Tuning a minibinder against a TIGR02444 family protein

The surface this binder covers, on a TIGR02444 family protein from Gammaproteobacteria, is mostly helical. It combines a hydrophobic patch of leucine and tyrosine with many charged side chains, drawn from near the N-terminus and from helices later in the chain. The binder is a helical miniprotein of 92 residues. Every structure and outcome here comes from computer prediction rather than bench measurement.

Target sequence: MISLTDYALELYQQPEVQGCCLSLQDEYGIDVPYALFLCWYGACVGDLPEALGSKTLAHSQSLSQQVIRPLRAARRWMKEGWQAQPELRERIKAAELKAELALLKELESMAAPWIEQPTASGSQQSIRNNLCGYGGLFAPAIPDARWQVLLSSAPQLPASV

Starting binder: MSEEEAFEAFAKLAKKFFGKYGSLSSDELYRIFSSSGDSRDVKRFFFHIMIDIVLSMDKLDEDDREALIALLQYFKENYGSGFFAFLLDRMD

Structure prediction before any mutation:
């Protein structure tokens, strides 16, 4: 089974993926690590179970709101607003990235009890279901078409025979 | 920055921070990269090294940090991957 981090690396090889993720983040406020988790789970396992979805969404929202977004805001402001402290700003940037990668690993760990099933259930339809379900939680809801770059870029794992 | 200069910078940065990568020369990195073509495992290897270096950005002096930015820009321009654009955004 491909790790969530390695899956994200495969997805980001497509040049449009970074721009798509940033656009969705800036326009709708998605948490990009969570969107990557939804793609990975859909590709490797299938439709996200309601219990796992609730638990992983709450965890992602909490860390994004309490850690990642505040670090990003500090990093962005300090670039012009506190130029006397460049070494401190480097530590903020590193912490932001470390927190994002840690969240990916924690999301994968939370899914582990569901992954013990056979590997044959993942599909592009499940990726679409997971992303569109997430998008439906926003107000206004994210149009399903906005996920198309992620859907077309997402690696699929073939059923093992 | 030439391709040779890029791989020399890459090897130097990798050696500073990682025992598991610290034995790799610039020639070895270039050979692995050049011979990989479409290999997913080799591309993942390069990406993981790059992530590890960028995660250590708070431990780089200014010269090494500038070299890392130049290296990432070289790979972004020459290999067209969204991954390097992502890393540059996180270093900005």
């Amino acid at each position: 089974m491909i790790s969530l981090t390695d899956y994200a690396l495969e997805l980001y090889q497509q040049p449009e993926v970074q721009g798509c993720c940033l656009s969705l983040q800036d326009e709708y406020g998605i948490d990009v690590p969570y969107a990557l988790f939804l793609c990975w789970y859909g590709a490797c396992v299938g439709d996200l179970p309601e219990a796992l979805g609730s638990k992983t969404l709450a965890h992602s929202q909490s860390l994004s709101q309490q850690v990642i977004r505040p670090l990003r805001a500090a990093r962005r402001w300090m670039k012009e607003g506190w130029q006397a402290q460049p070494e401190l700003r480097e530590r903020i940037k590193a912490a932001e990235l470390k927190a994002e990668l840690a969240l990916l690993k924690e999301l994968e760990s939370m899914a582990a009890p569901w992954i013990e099933q056979p590997t044959a259930s993942g599909s592009q339809q499940s990726i679409r279901n997971n992303l569109c379900g997430y998008g439906g939680l926003f107000a206004p809801a994210i149009p399903d078409a906005r996920w198309q770059v992620l859907l077309s870029s997402a690696p699929q794992l073939p059923a093992s025979v | 920055m030439s391709e040779e200069e890029a791989f020399e910078a890459f090897a130097k940065l990798a050696k500073k921070f990682f025992g598991k990568y610290g034995s790799l020369s610039s020639d070895e990195l270039y050979r692995i990269f050049s011979s990989s073509g479409d290999s997913r495992d080799v591309k993942r290897f390069f990406f993981h090294i790059m992530i590890d270096i960028v995660l250590s950005m708070d431990k780089l002096d200014e010269d090494d940090r500038e070299a890392l930015i130049a290296l990432l820009q070289y790979f972004k321009e020459n290999y067209g991957s969204g991954f390097f654009a992502f890393l540059l955004d996180r270093m900005d």

Each round mutates the running best, initially the starting binder.

1. M91I changes binder Met91 in helix 5, which has a backbone hydrogen bond to target Lys93. After this mutation, the binder is predicted to bind far more loosely, and no reliable complex emerges. A backbone contact doesn't explain that, though a β-branched isoleucine may suit the helix end poorly.

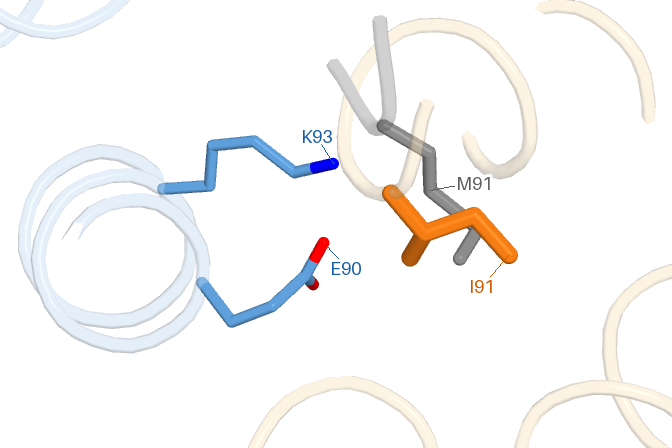
M91I near target Glu90 and Lys93, with the old side chain gray, the new one orange and target residues blue. Dashes in these pictures mark polar contacts in a single prediction; the discussion ignores those that don't recur across predictions.

2. A85G and R90N come together in helix 5. Binder Ala85 grazes target Gln18, while Arg90 forms a salt bridge with target Glu100, close to the like charges of Arg72 and Arg75. With both engineered in, the target is expected to find the binder a much looser partner, with no dependable placement. Losing the bridge or loosening the helix with glycine could be responsible.

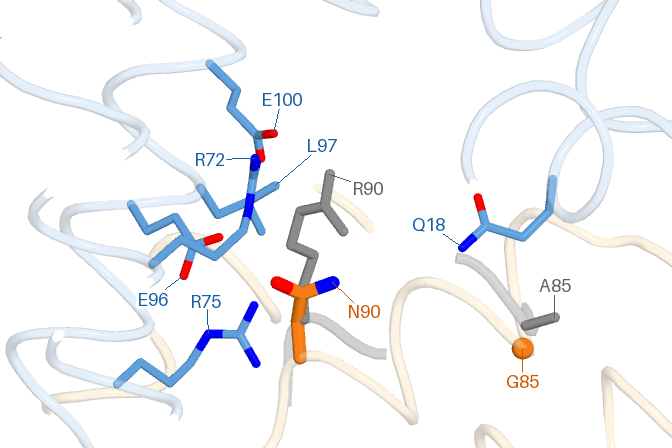
R90N and A85G overlaid on the earlier pose, with target Gln18, Arg72, Arg75 and Glu100.

3. L55A shortens binder Leu55 in helix 3, which rests against target Leu97, Lys98 and Leu101. The modelled variant looks like a better binder than the running best and is carried forward. Ala55 still touches Leu97, binder Ile51 now reaches Leu101, and binder Arg65 gains a salt bridge to target Glu87. Binder Arg40 loses its contact with target Glu10, and Asp89 its backbone hydrogen bond to target Arg75. The smaller side chain may let the helix settle more comfortably.

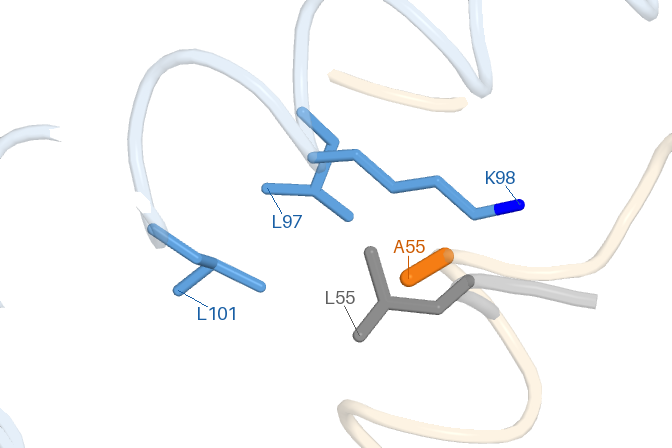
L55A with target Leu97, Lys98 and Leu101.

4. F47W and I51M alter helix 3, where Phe47 lies against target Leu9 and Gln13, and Ile51 against target Leu101. After these mutations, predicted binding is far weaker, and the binder has no convincing position. Tryptophan may be too bulky here, but its effect can't be separated from the methionine's.

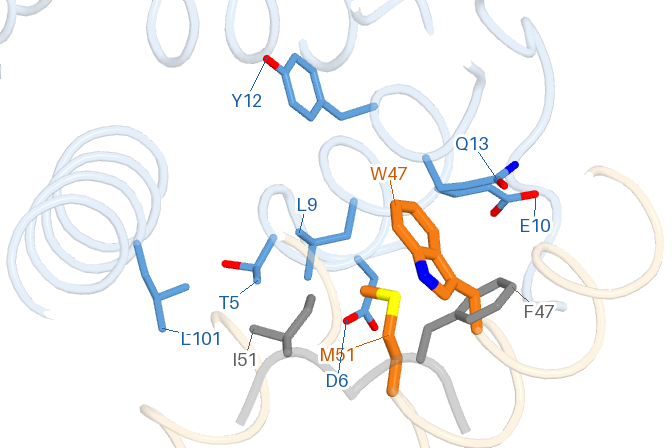
F47W and I51M with target Leu9, Tyr12, Gln13 and Leu101.

5. R44N is paired with F86Y. Binder Arg44 touches target Ile2 and Asp6 and bridges to Glu10; binder Phe86 sits against target Tyr12, Gln18 and Leu97. The target is predicted to find this an essentially unchanged partner, so neither mutation is kept. Asn44 only skims the surface, while Tyr86 keeps Tyr12 and Leu97 and hydrogen-bonds to target Glu100. Binder Arg40 regains its Glu10 bridge, and His48 meets target Thr5. Gains and losses may cancel.

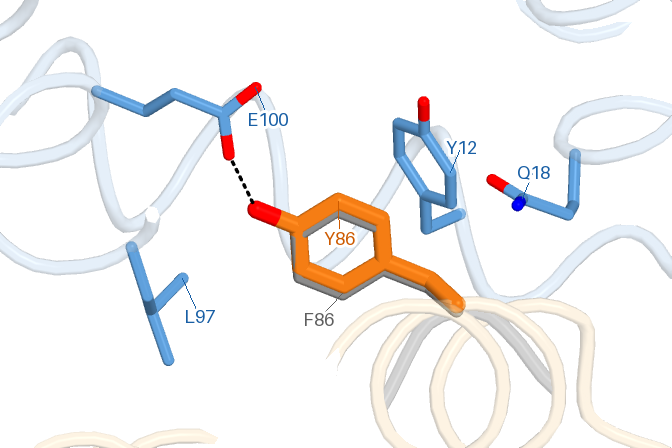
F86Y with target Tyr12, Gln18, Leu97 and Glu100.

6. H48L and M57D change binder His48, which hydrogen-bonds to target Asp6 and touches Leu9, and binder Met57, which lies on target Lys93 and Ala94. In prediction, this looks like a far worse binder than the running best, with no settled binding mode. One mutation removes a hydrogen-bonding group and the other puts charge into a nonpolar contact, so either could be the cause.

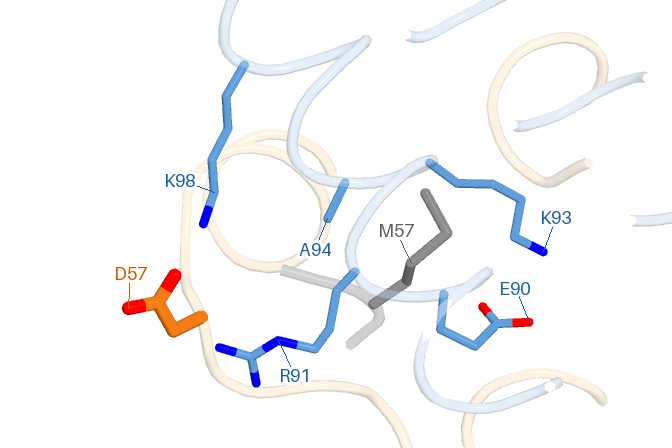
M57D overlaid on the earlier pose, with target Glu90, Lys93 and Ala94.

7. R65E comes with A85R. Binder Arg65, in helix 4, pairs with target Glu87 and Glu90, while Ala85 brushes target Gln18. After both changes, the binder is expected to hold far more loosely, and its placement becomes uncertain. A glutamate facing glutamates would plausibly be repelled, although the large arginine at 85 may contribute.

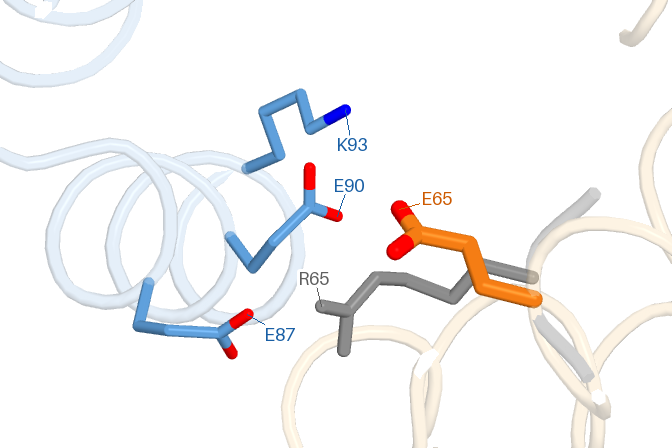
R65E overlaid on the earlier pose, with target Glu87, Glu90 and Lys93.

8. I51W enlarges binder Ile51, which contacts target Leu101. If it is engineered in, the target is predicted to find the binder a looser partner. Trp51 spreads across target Thr5, Leu9, Leu97, Leu101 and Leu104. Touching more does not mean fitting better, and the ring may keep the rest of the helix from seating well.

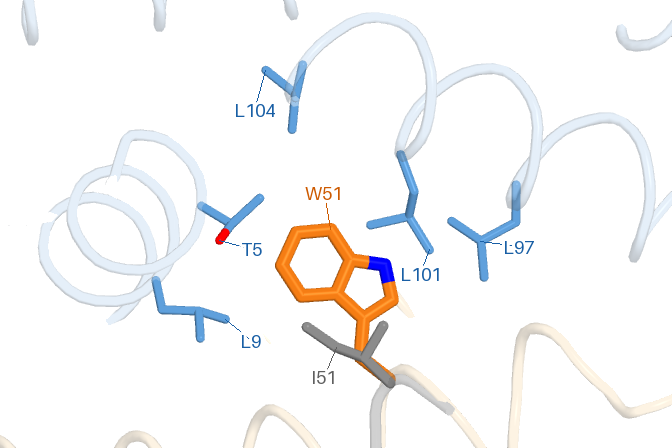
I51W with target Thr5, Leu9, Leu97, Leu101 and Leu104.

9. M91K puts a charge at binder Met91, the residue with a backbone hydrogen bond to target Lys93. The computed variant looks much worse than the running best and gives no trustworthy complex. Since isoleucine also fared badly, methionine may support the binder's own structure, but the interface contacts leave this unexplained.

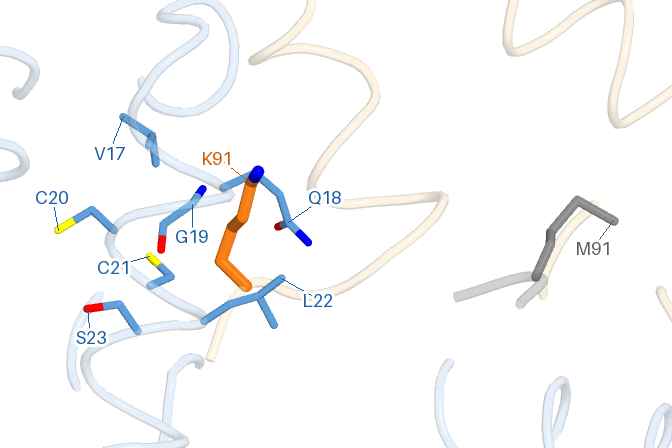
M91K overlaid on the earlier pose, with target residues Val17 through Ser23.

10. R65Q and D89L each remove a charge. Binder Arg65 bridges to target Glu87 and Glu90, and Asp89 lightly touches target Gln18, Leu22 and Arg75. After these mutations, predicted binding drops sharply, with no clear docking. Glutamine cannot form salt bridges, which is a plausible reason, though the leucine's share is unknown.

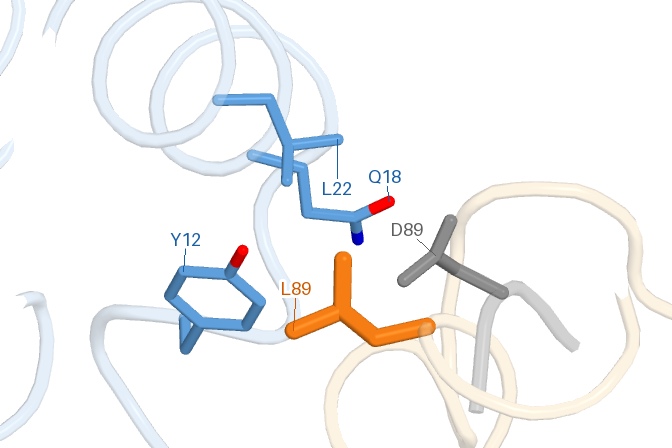
D89L with target Tyr12, Gln18 and Leu22.

11. F47W is combined with D89P. Binder Phe47 leans on target Leu9 and Gln13, while Asp89 sits at the fringe of the interface in helix 5. The target is expected to find this a far looser partner, and no reliable arrangement appears. Proline could distort the helix, and tryptophan may crowd position 47.

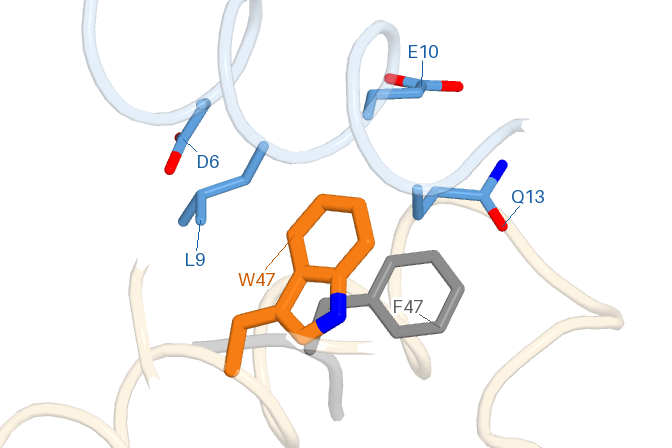
F47W with target Asp6, Leu9, Glu10 and Gln13.

12. R44Y and F86L replace binder Arg44, beside target Ile2, Asp6 and Glu10, and binder Phe86, against target Tyr12, Gln18 and Leu97. The modelled variant looks like a far worse binder than the running best and cannot be placed with confidence. Round 5 tolerated losing Arg44 while keeping a ring at 86, which suggests that the ring matters, though tyrosine at 44 could also interfere.

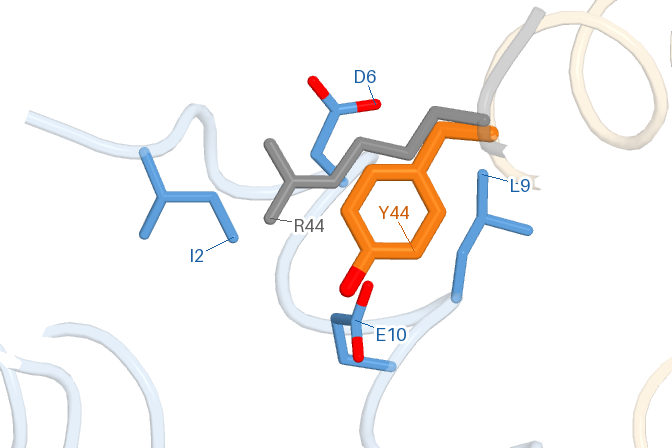
R44Y overlaid on the earlier pose, with target Ile2, Asp6, Leu9 and Glu10.

13. R65H and R90N change binder Arg65, paired with target Glu87 and Glu90, and binder Arg90, paired with target Glu100. After both, the binder is predicted to bind much more weakly, without a well-defined complex. Lost charge pairing is a reasonable inference, although neither mutation is tested alone.

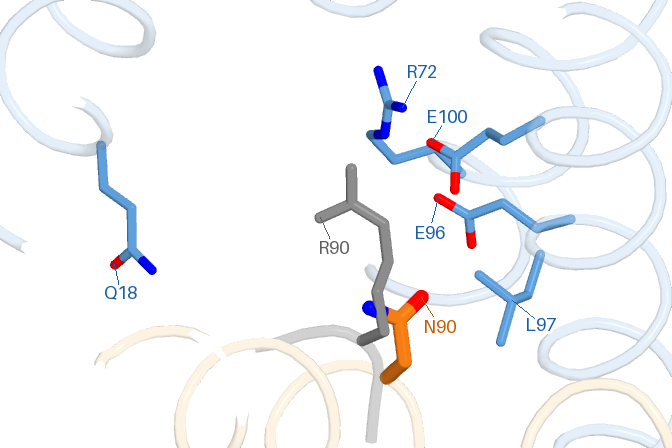
R90N with target Arg72, Glu96, Leu97 and Glu100.

14. I51L and D58E both fall in helix 3. Ile51 touches target Leu101, and Asp58 lies against target Glu90, Arg91 and Ala94. The target is predicted to find this much the same partner, so the L55A design remains the running best. Both new residues keep those contacts, and Glu58 adds a salt bridge to target Lys98. That bridge may be too exposed to water to add much.

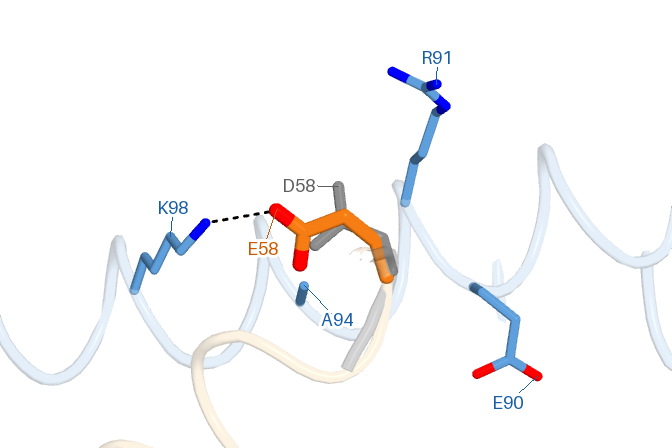
D58E with target Glu90, Arg91, Ala94 and Lys98.

15. K43N and R44L remove neighboring positive charges from helix 3. Lys43 has no consistent target contact, while Arg44 touches target Ile2 and Asp6 and bridges to Glu10. In prediction, the variant looks like a better binder than the running best, and both mutations are carried forward. Leu44 rests on Asp6 and Glu10, and Asn43 has no stable partner. The bridge at 44 appears dispensable; leucine's packing or reduced charge crowding along the helix may help, but neither mutation can be credited alone.

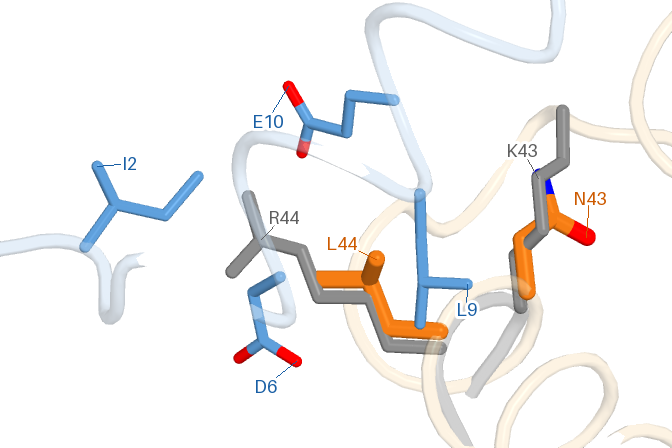
R44L and K43N with target Ile2, Asp6, Leu9 and Glu10.

16. A55P and F86I change binder Ala55, now against target Leu97 and Lys98, and binder Phe86, against target Tyr12, Gln18 and Leu97. With these built in, the target is expected to find the binder a far looser partner, with no credible docking. Proline probably disturbs helix 3, and losing the ring at 86 may hurt too.

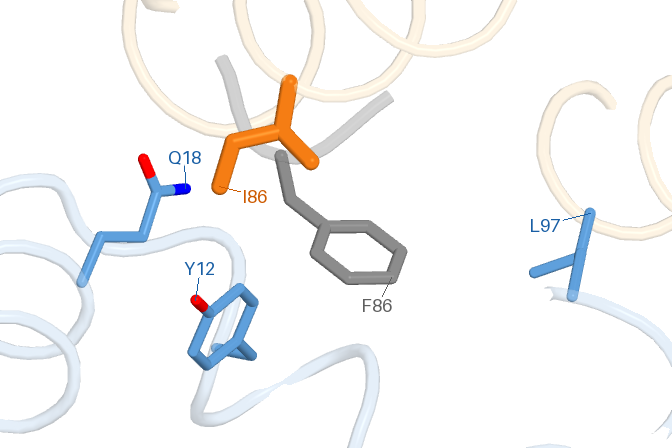
F86I with target Tyr12, Gln18 and Leu97.

17. R40K comes with I51V. In the running best, binder Arg40 again bridges to target Glu10, and Ile51 touches target Leu101. After these mutations, predicted binding is far looser and the complex is unresolved. Valine may fall short of Leu101, or lysine may pair less well, but the contacts don't explain so large an effect.

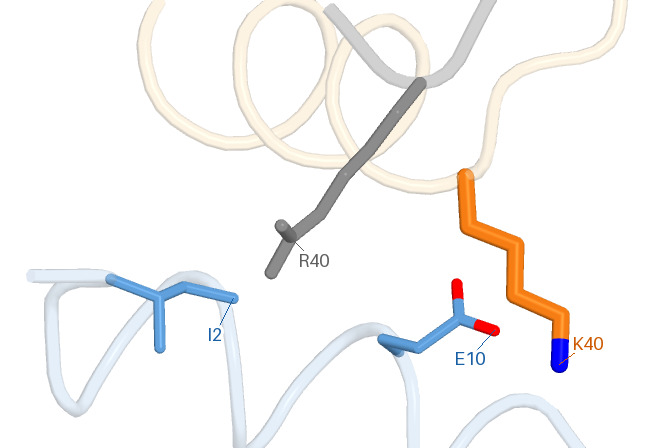
R40K with target Ile2 and Glu10.

18. F47M and R90K change binder Phe47, against target Leu9 and Gln13, and binder Arg90, bridged to target Glu100 near Arg72 and Arg75. The modelled variant looks like a better binder than the running best, and both mutations are kept. Met47 retains its partners, while Lys90, still near the target arginines, bridges to Glu96 as well as Glu100 and touches Leu97. Binder Asn43 gains a hydrogen bond to target Gln13, and binder Phe83 loses its packing against target Tyr12. Lysine's added pairing and methionine's flexibility are both plausible reasons.

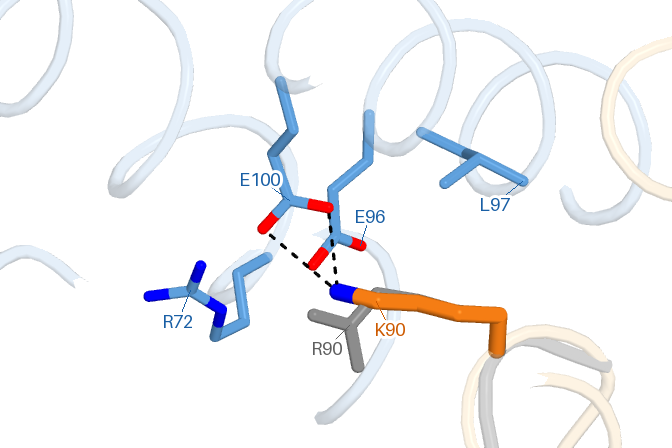
R90K with target Arg72, Glu96, Leu97 and Glu100.

The best design overall carries K43N, R44L, F47M, L55A and R90K. It is predicted to bind far better than the starting binder, with a confidently modelled interface.

Final sequence: MSEEEAFEAFAKLAKKFFGKYGSLSSDELYRIFSSSGDSRDVNLFFMHIMIDIVASMDKLDEDDREALIALLQYFKENYGSGFFAFLLDKMD

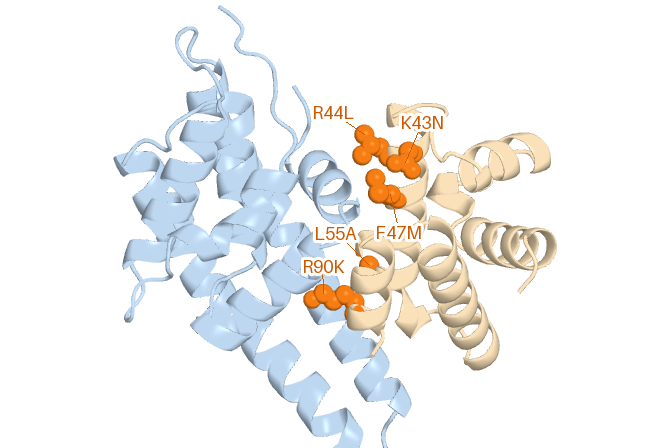
The whole final complex, target pale blue and binder pale orange, with side chains that differ from the start as orange spheres.

Over target Leu9, Tyr12, Leu97 and Leu101, the predictions favor nonpolar side chains of well-matched size. The clearest case is alanine rather than leucine at binder position 55. Position 51 suits isoleucine or leucine, 47 methionine or phenylalanine, and 86 an aromatic ring. Leucine at 44 does well alongside asparagine at 43.

Around that patch, the predictions favor positive binder residues facing target glutamates: Arg65 for Glu87 and Glu90, and Lys90 for Glu96 and Glu100. The best design also retains Arg40 against target Glu10, His48 against target Asp6, and Met57 on target Lys93 and Ala94.

The predictions argue directly against tryptophan at binder position 51 and isoleucine or lysine in place of Met91. They also disfavor proline in the contacting helices, tryptophan at 47, aliphatic residues at 86, and loss of the positive charge at 65 or 90, though those warnings rest on paired mutations and are less certain.